# Reading a nanobody interface on the protease Prp

The surface covered here combines a helical stretch with neighbouring strands and loops, offering both nonpolar side chains and hydrogen-bonding groups. It belongs to the ribosomal processing cysteine protease Prp from Veillonellaceae, and the binder is a 116-residue nanobody. Nothing here is measured: every structure and outcome is a prediction.

Target sequence: MITVETWSKPEAFISKFRITGHAEAEDEQLGYDLVCASVSSIALTAAFGIKNVLHKQGVYKSDSGYLLVDLGKESDSYTEVIIQTMLNGLTEVQKQFPERIIMKNHRR

Starting nanobody: EVQLVESGGGLVQAGGSLRLSCAASGSISGDFDTGWYRQAPGKQRVVVASIDVFGTTYYSNSVKGRFTISRDNAKNTVYLQMNSLKPEDTAVYYCWLSDLFGGGYWGQGTQVTVSS

Backbone model:
Amino acid sequence: MITVETWSKPEAFISKFRITGHAEAEDEQLGYDLVCASVSSIALTAAFGIKNVLHKQGVYKSDSGYLLVDLGKESDSYTEVIIQTMLNGLTEVQKQFPERIIMKNHRR
Amino acid sequence: EVQLVESGGGLVQAGGSLRLSCAASGSISGDFDTGWYRQAPGKQRVVVASIDVFGTTYYSNSVKGRFTISRDNAKNTVYLQMNSLKPEDTAVYYCWLSDLFGGGYWGQGTQVTVSS
Repeated sequence: MITVETWSKPEAFISKFRITGHAEAEDEQLGYDLVCASVSSIALTAAFGIKNVLHKQGVYKSDSGYLLVDLGKESDSYTEVIIQTMLNGLTEVQKQFPERIIMKNHRR
Repeated sequence: EVQLVESGGGLVQAGGSLRLSCAASGSISGDFDTGWYRQAPGKQRVVVASIDVFGTTYYSNSVKGRFTISRDNAKNTVYLQMNSLKPEDTAVYYCWLSDLFGGGYWGQGTQVTVSS
């Protein structure tokens, strides 16, 4: 189960997202899970886009089954485009595997 | 699929230095978290140092200031520079890496022995 969480104030840009969980695939045959590989690729592309392309300061942290990007006041229309693109990609994965991904939107 | 090969362990006198290497071979997709754990005789395996996909490092209090973790992405290799070694650093050192949400891989371990 992978959980995707976002934080924003009402009518404001997303300032923080966190992705947690592991693919405990019960039927893994090759030692890899396509859902988890897809989530990792989509989420890291977004995080590196914000950090390395937009050069935004913030808290960037990863661990096994954990990714956090907290932009604080650095969020803007450009970071919003990247984050919404990430969420669209994750939603497409969720449509194919609805039991594997939970989306949570925390509005202040 | 992914194999981790540790090297650089051995016997060293107290106050000496060692450099551990962990080379990843096989197919590695993207960037990864990685680190070093150690297990002393009769003790549980504990974290020594780690580095996340963004380059942020962590050190346990017992090694902070003496050990340095680094990564060469071109070689898919992680290093642990161990200075001012103490007998208490004697352990089997394990490297690991993680594809974040996909899975993790462990090395077989390399013995470090620090004599007084």

Numbering runs sequentially along each chain, without an antibody scheme. Substitutions are always in the binder, whose antigen-binding loops are CDR1, CDR2 and CDR3. Each trial modifies the current lead, initially the starting nanobody, and is compared with it.

## 1. What do L100I and Y105F do together?

Computed binding stays about level, so neither is kept. In CDR3, Leu100 rests against target Leu44 and forms a backbone hydrogen bond with Gly65. Isoleucine keeps that bond but loses the packing. Binder Tyr105 only grazes target Tyr32, and phenylalanine makes no lasting contact.

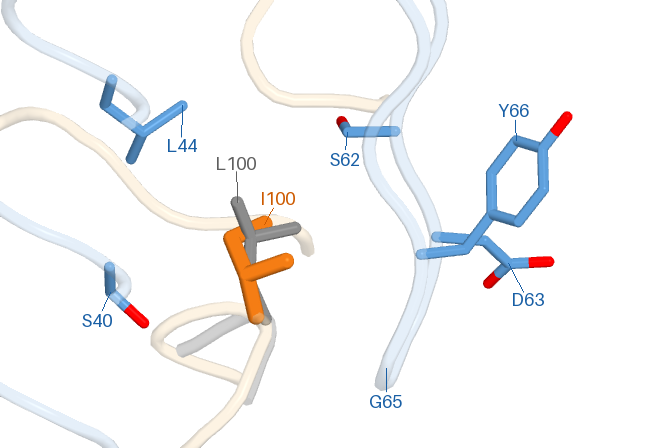
L100I near target Ser40, Leu44 and Gly65, with the old side chain gray, the new one orange and target residues blue. Only one of the repeated predictions is pictured each time, with dashes for its possible hydrogen bonds; a bond that most other predictions lack is treated as absent in the text.

## 2. How does F101G affect the complex?

F101G is predicted to destabilize it severely. Phe101 in CDR3 nestles among target Ile19, Thr20, Cys36, Val39, Ser40, Gly65, Tyr66 and Leu67, while its backbone hydrogen-bonds to Ser40. With glycine, the model finds no reliable pose. Removing the ring probably empties a largely nonpolar pocket and loosens the loop.

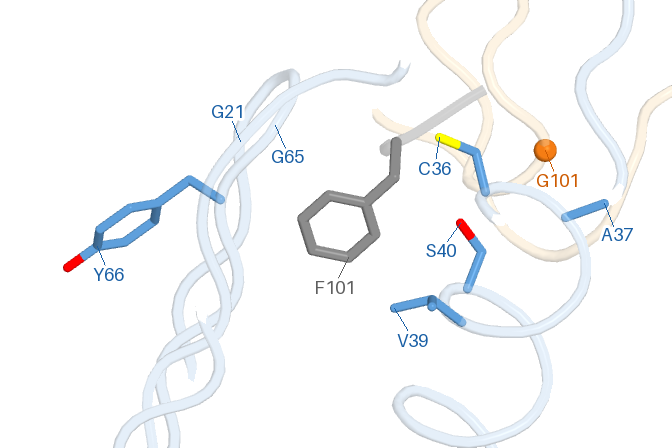
F101G laid onto the earlier pose, near target Cys36, Val39 and Ser40.

## 3. What follows from F54Q?

The variant is far less likely to bind, by the model, and cannot be placed with confidence. Phe54 in CDR2 lies between Ala47, Phe48 and Lys51 on the target's helix and Tyr60, Lys61, Ser62 and Leu67 on its strands. Flexible, polar glutamine is presumably a poor substitute for a flat hydrophobic ring there.

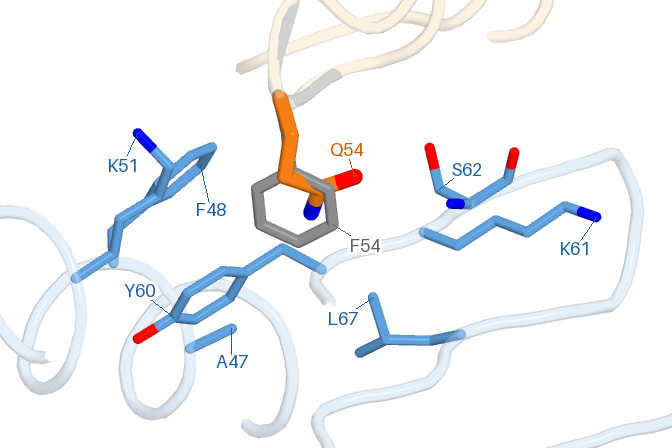
F54Q superimposed on the earlier pose, with target Phe48, Tyr60 and Leu67.

## 4. How does F101Y compare with the current lead?

It scores far below, with no dependable pose. Tyrosine keeps the ring that sits against target Ile19, Cys36 and Val39, adding only a hydroxyl. The pocket may lack room for that group, or a hydrogen-bond partner to repay burying it.

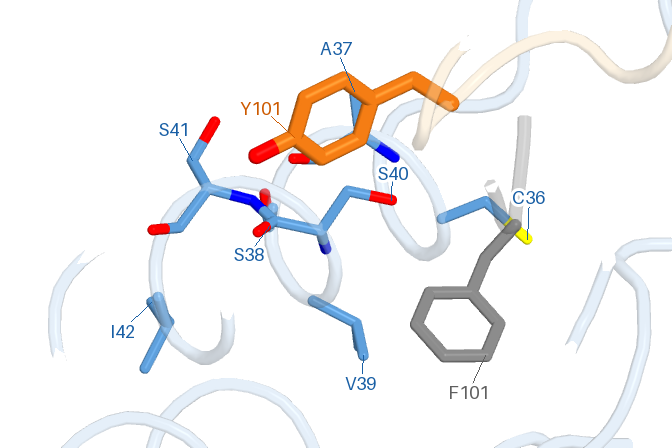
F101Y overlaid on the earlier pose, beside target Cys36, Val39 and Ser40.

## 5. What happens with F54G?

Computed binding goes down sharply, and the binder's position becomes uncertain. Glycine offers nothing to replace the ring's packing against target Phe48, Tyr60 and Leu67. Together with the glutamine result, this suggests that the site needs nonpolar bulk.

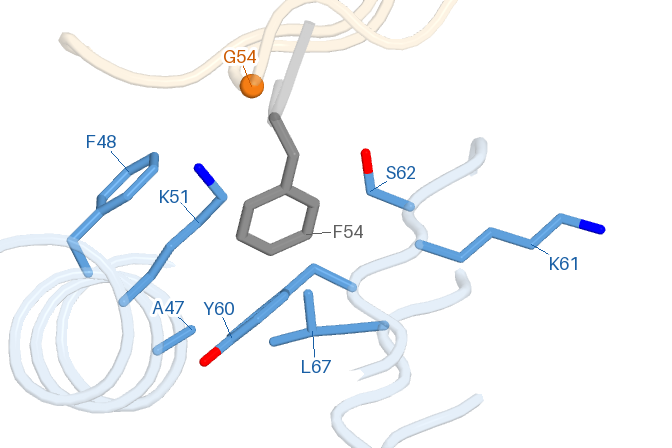
F54G laid onto the earlier pose, among target Ala47, Phe48 and Tyr60.

## 6. What is the joint effect of S98T and L100E?

The pair gives a much poorer predicted binder, without a convincing pose. In CDR3, Ser98 only brushes target Ser64, while Leu100 meets Leu44. Putting a charged glutamate beside that hydrophobic side chain is a plausible cause, but this trial cannot separate the two substitutions.

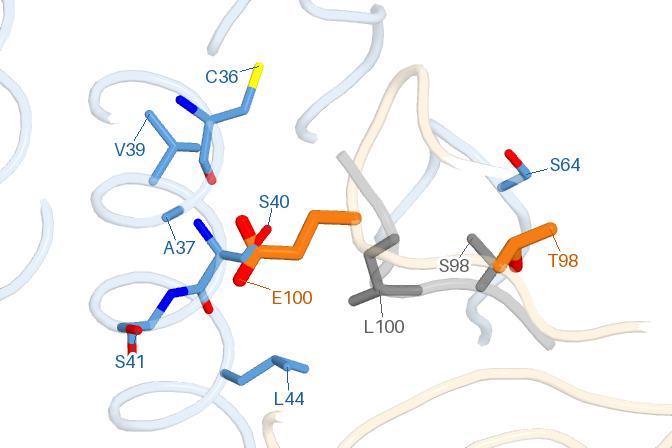
S98T and L100E superimposed on the earlier pose, with target Ser40, Leu44 and Ser64.

## 7. Where does L100Y leave the design?

L100Y leaves it scoring far below the current lead, with no trustworthy pose. Leu100 fits beside target Leu44 with its backbone bonded to Gly65, and a long, rigid tyrosine may crowd that space. The results with isoleucine, glutamate and tyrosine are consistent with a preference for a medium-sized aliphatic residue.

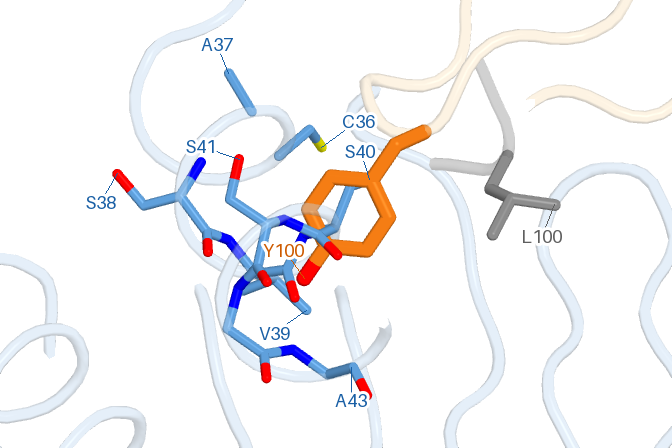
L100Y overlaid on the earlier pose, near target Val39, Ser40 and Ala43.

## 8. How does the design respond to D52S and F101L?

It becomes much less likely to bind, by the model, which settles on no clear pose. Asp52 in CDR2 hydrogen-bonds to the backbone of target Ser62, which the shorter serine may not reach. Leucine at 101 stays hydrophobic but may fill the pocket less fully than phenylalanine. Either substitution, or both, could be responsible.

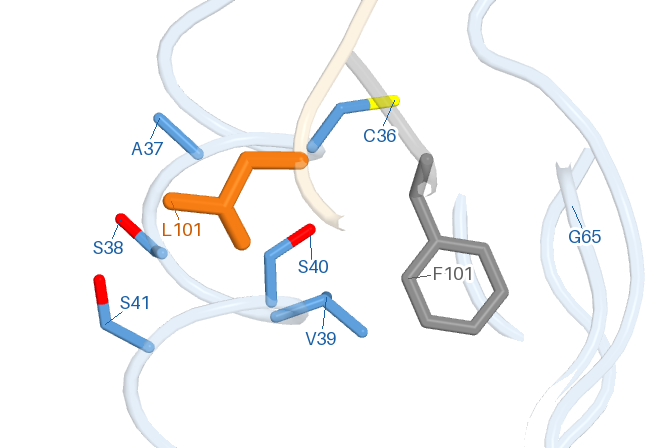
F101L laid onto the earlier pose, beside target Cys36, Val39 and Gly65.

## 9. What comes of combining V53I and G102M?

Computed binding goes up, and both substitutions enter the current lead. In CDR2, Val53 touches target Phe48 and makes a backbone hydrogen bond to Ser62. Isoleucine keeps both and adds packing against Leu44 and Ser62. In CDR3, Gly102 hardly reaches the target, whereas methionine lies against its Cys36 and Ala37. Both plausibly cover more nonpolar surface, though neither is tested alone.

Nearby contacts shift too. Binder Ser98 gains a hydrogen bond to target Ser64, Leu100 now meets Ser40, and Phe101 exchanges Leu67 for Ile2. Binder Asp99 loses its backbone hydrogen bond to Ser40.

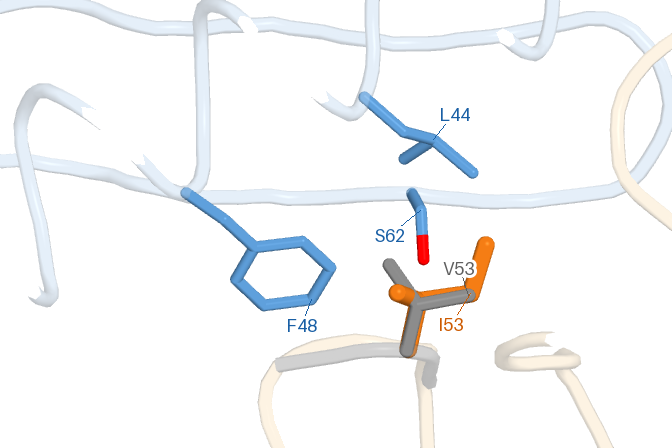
V53I with target Leu44, Phe48 and Ser62.

## 10. What do S27D and D33I change?

Together they are predicted to destabilize the complex, so neither is kept. Position 27 in CDR1 has no stable target contact with either residue. Asp33, also in CDR1, hydrogen-bonds to target Ser62 but sits near the like charge of Asp63. Isoleucine removes that charge and still touches both residues, yet cannot make the bond.

Elsewhere, binder Asp52 gains a hydrogen bond to Ser62 and Leu100 reaches Leu67, while Ser98 loses its packing on Ser64. The polar contact at 33 may be worth more than relief from repulsion, although S27D could contribute.

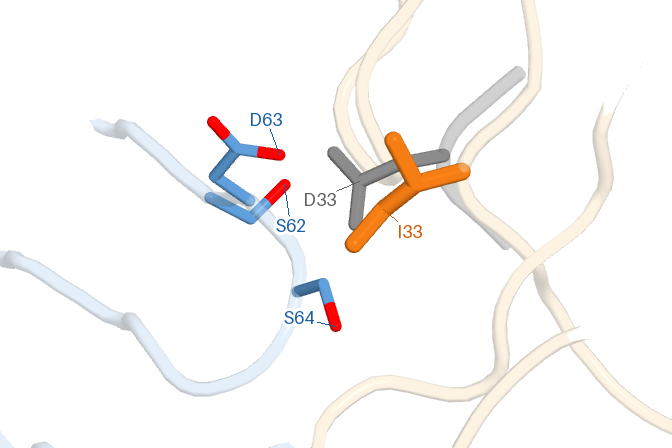
D33I beside target Ser62, Asp63 and Ser64.

## 11. What does S98T do on its own?

The variant scores below the current lead. Binder Ser98 now hydrogen-bonds to Ser64 in a target loop. Threonine stays in contact but loses that bond, perhaps because its extra methyl group turns the hydroxyl away. Binder Phe101 also loses touch with target Ile2.

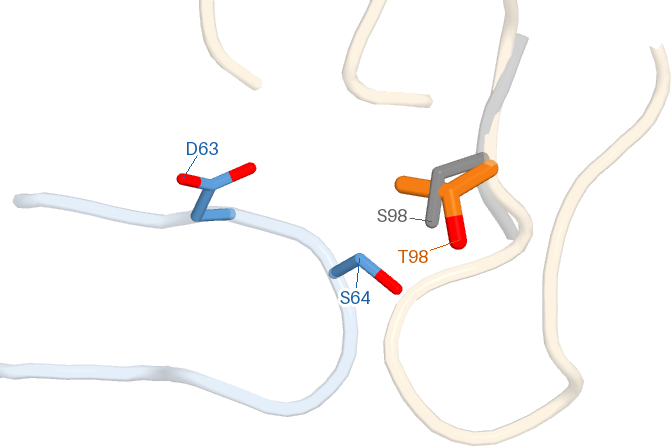
S98T next to target Asp63 and Ser64.

## 12. How does the pairing of D33G and D99G fare?

It makes a poorer predicted binder. Glycine at 33 gives up the hydrogen bond to target Ser62 and the packing on Ser62 and Asp63. Position 99 in CDR3 only skims target Ser40, before and after. The lost contacts point toward position 33, but added loop flexibility from either glycine could also matter.

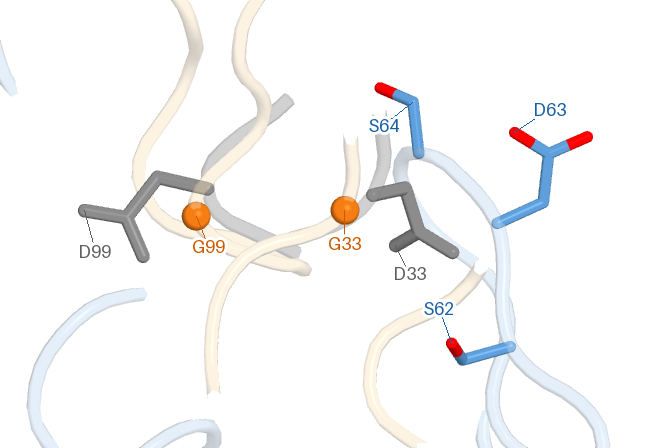
D33G and D99G, with target Ser62, Asp63 and Ser64.

## 13. What is the effect of D31E?

Computed binding is essentially unchanged, and the current lead stands. Asp31 in CDR1 leans on target Phe48, as does glutamate. The extra methylene preserves the charge and finds no new partner, so this contact seems to tolerate either length.

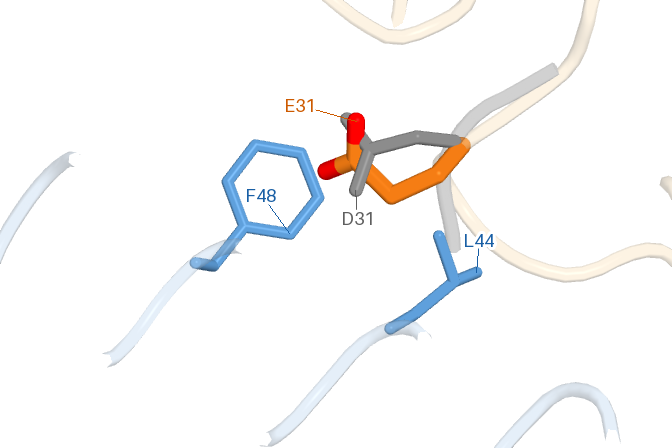
D31E near target Leu44 and Phe48.

## 14. How do D33E and F101R affect the prediction?

Computed binding goes down steeply, and no credible pose emerges. Arginine brings a positive charge to the pocket where Phe101 meets target Ile19, Cys36 and Val39. Glutamate lengthens the side chain that bonds to target Ser62. Earlier results at 101 make arginine the likelier cause, but D33E is not tested alone.

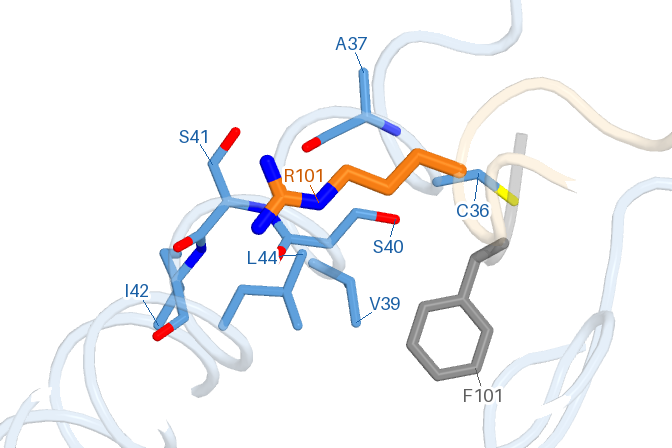
F101R superimposed on the earlier pose, near target Cys36, Val39 and Leu44.

## 15. What happens with F54Y?

The binder is far less likely to bind, by the model, and its placement is unresolved. Tyrosine keeps the ring that lies among target Ala47, Phe48, Tyr60 and Leu67, so aromatic character is apparently not enough. Considering glutamine and glycine too, the site seems to require phenylalanine's close, nonpolar fit.

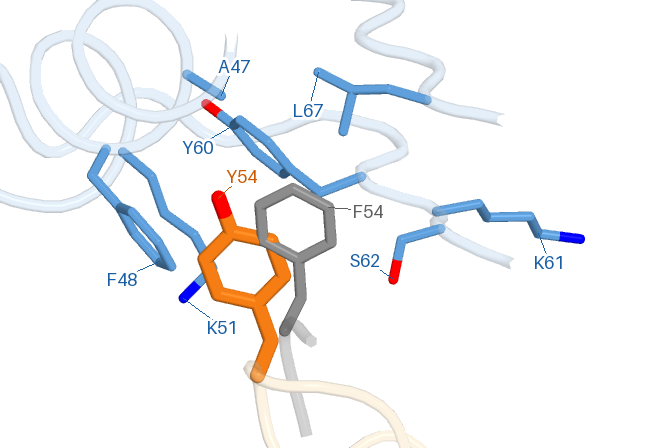
F54Y overlaid on the earlier pose, among target Phe48, Tyr60 and Leu67.

## 16. How does D99H compare with the current lead?

D99H scores above it and is carried forward. Histidine, like aspartate, makes only glancing contact with target Ser40, and binder Phe101 loses its contact with Ile2. The contacts do not explain the gain. Removing a negative charge or altering the shape of CDR3 might help, but both are conjecture.

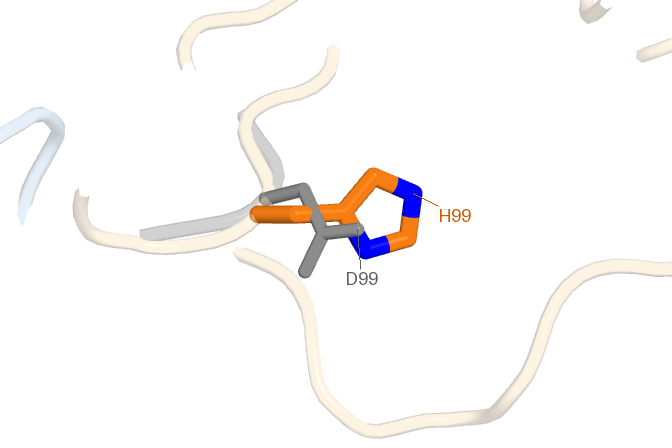
D99H, with no target residue close enough to be drawn.

## What does this target want from a binder?

The best design carries V53I, D99H and G102M. It is a much better predicted binder than the starting nanobody, with a moderately confident modelled interface.

Final nanobody: EVQLVESGGGLVQAGGSLRLSCAASGSISGDFDTGWYRQAPGKQRVVVASIDIFGTTYYSNSVKGRFTISRDNAKNTVYLQMNSLKPEDTAVYYCWLSHLFMGGYWGQGTQVTVSS

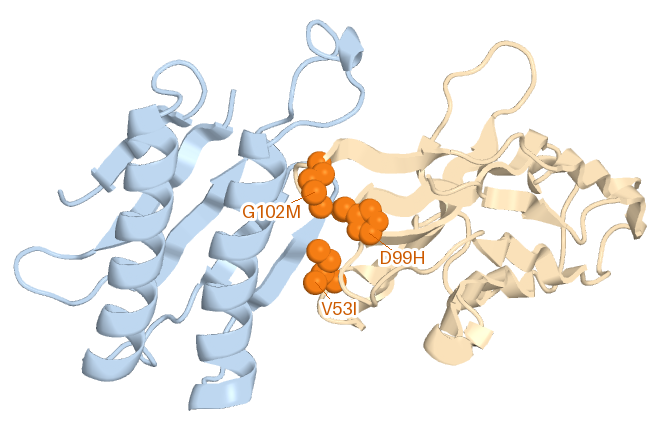
The whole final complex, with the target pale blue, the binder pale orange and side chains that differ from the start as orange spheres.

The predictions favor two phenylalanine anchors: binder Phe54 against target Phe48, Tyr60 and Leu67, and Phe101 against Ile19, Cys36 and Val39. Around them, they favor medium-sized hydrophobic side chains: leucine or isoleucine at 100, and the jointly tested Ile53 and Met102, which cover target Leu44 and Phe48, and Cys36 and Ala37, respectively.

Along target Ser62 to Ser64, the model prefers short hydrogen-bonding residues: binder Asp33, Asp52 and Ser98, with only serine supported by a single substitution. Position 31 accepts either acidic residue, and histidine is favored over aspartate at 99 for unclear reasons.

The predictions argue against shrinking either anchor or making it more polar, even by one hydroxyl. They also disfavor tyrosine and probably charge at 100, and giving up the hydrogen bonds to target Ser62 and Ser64.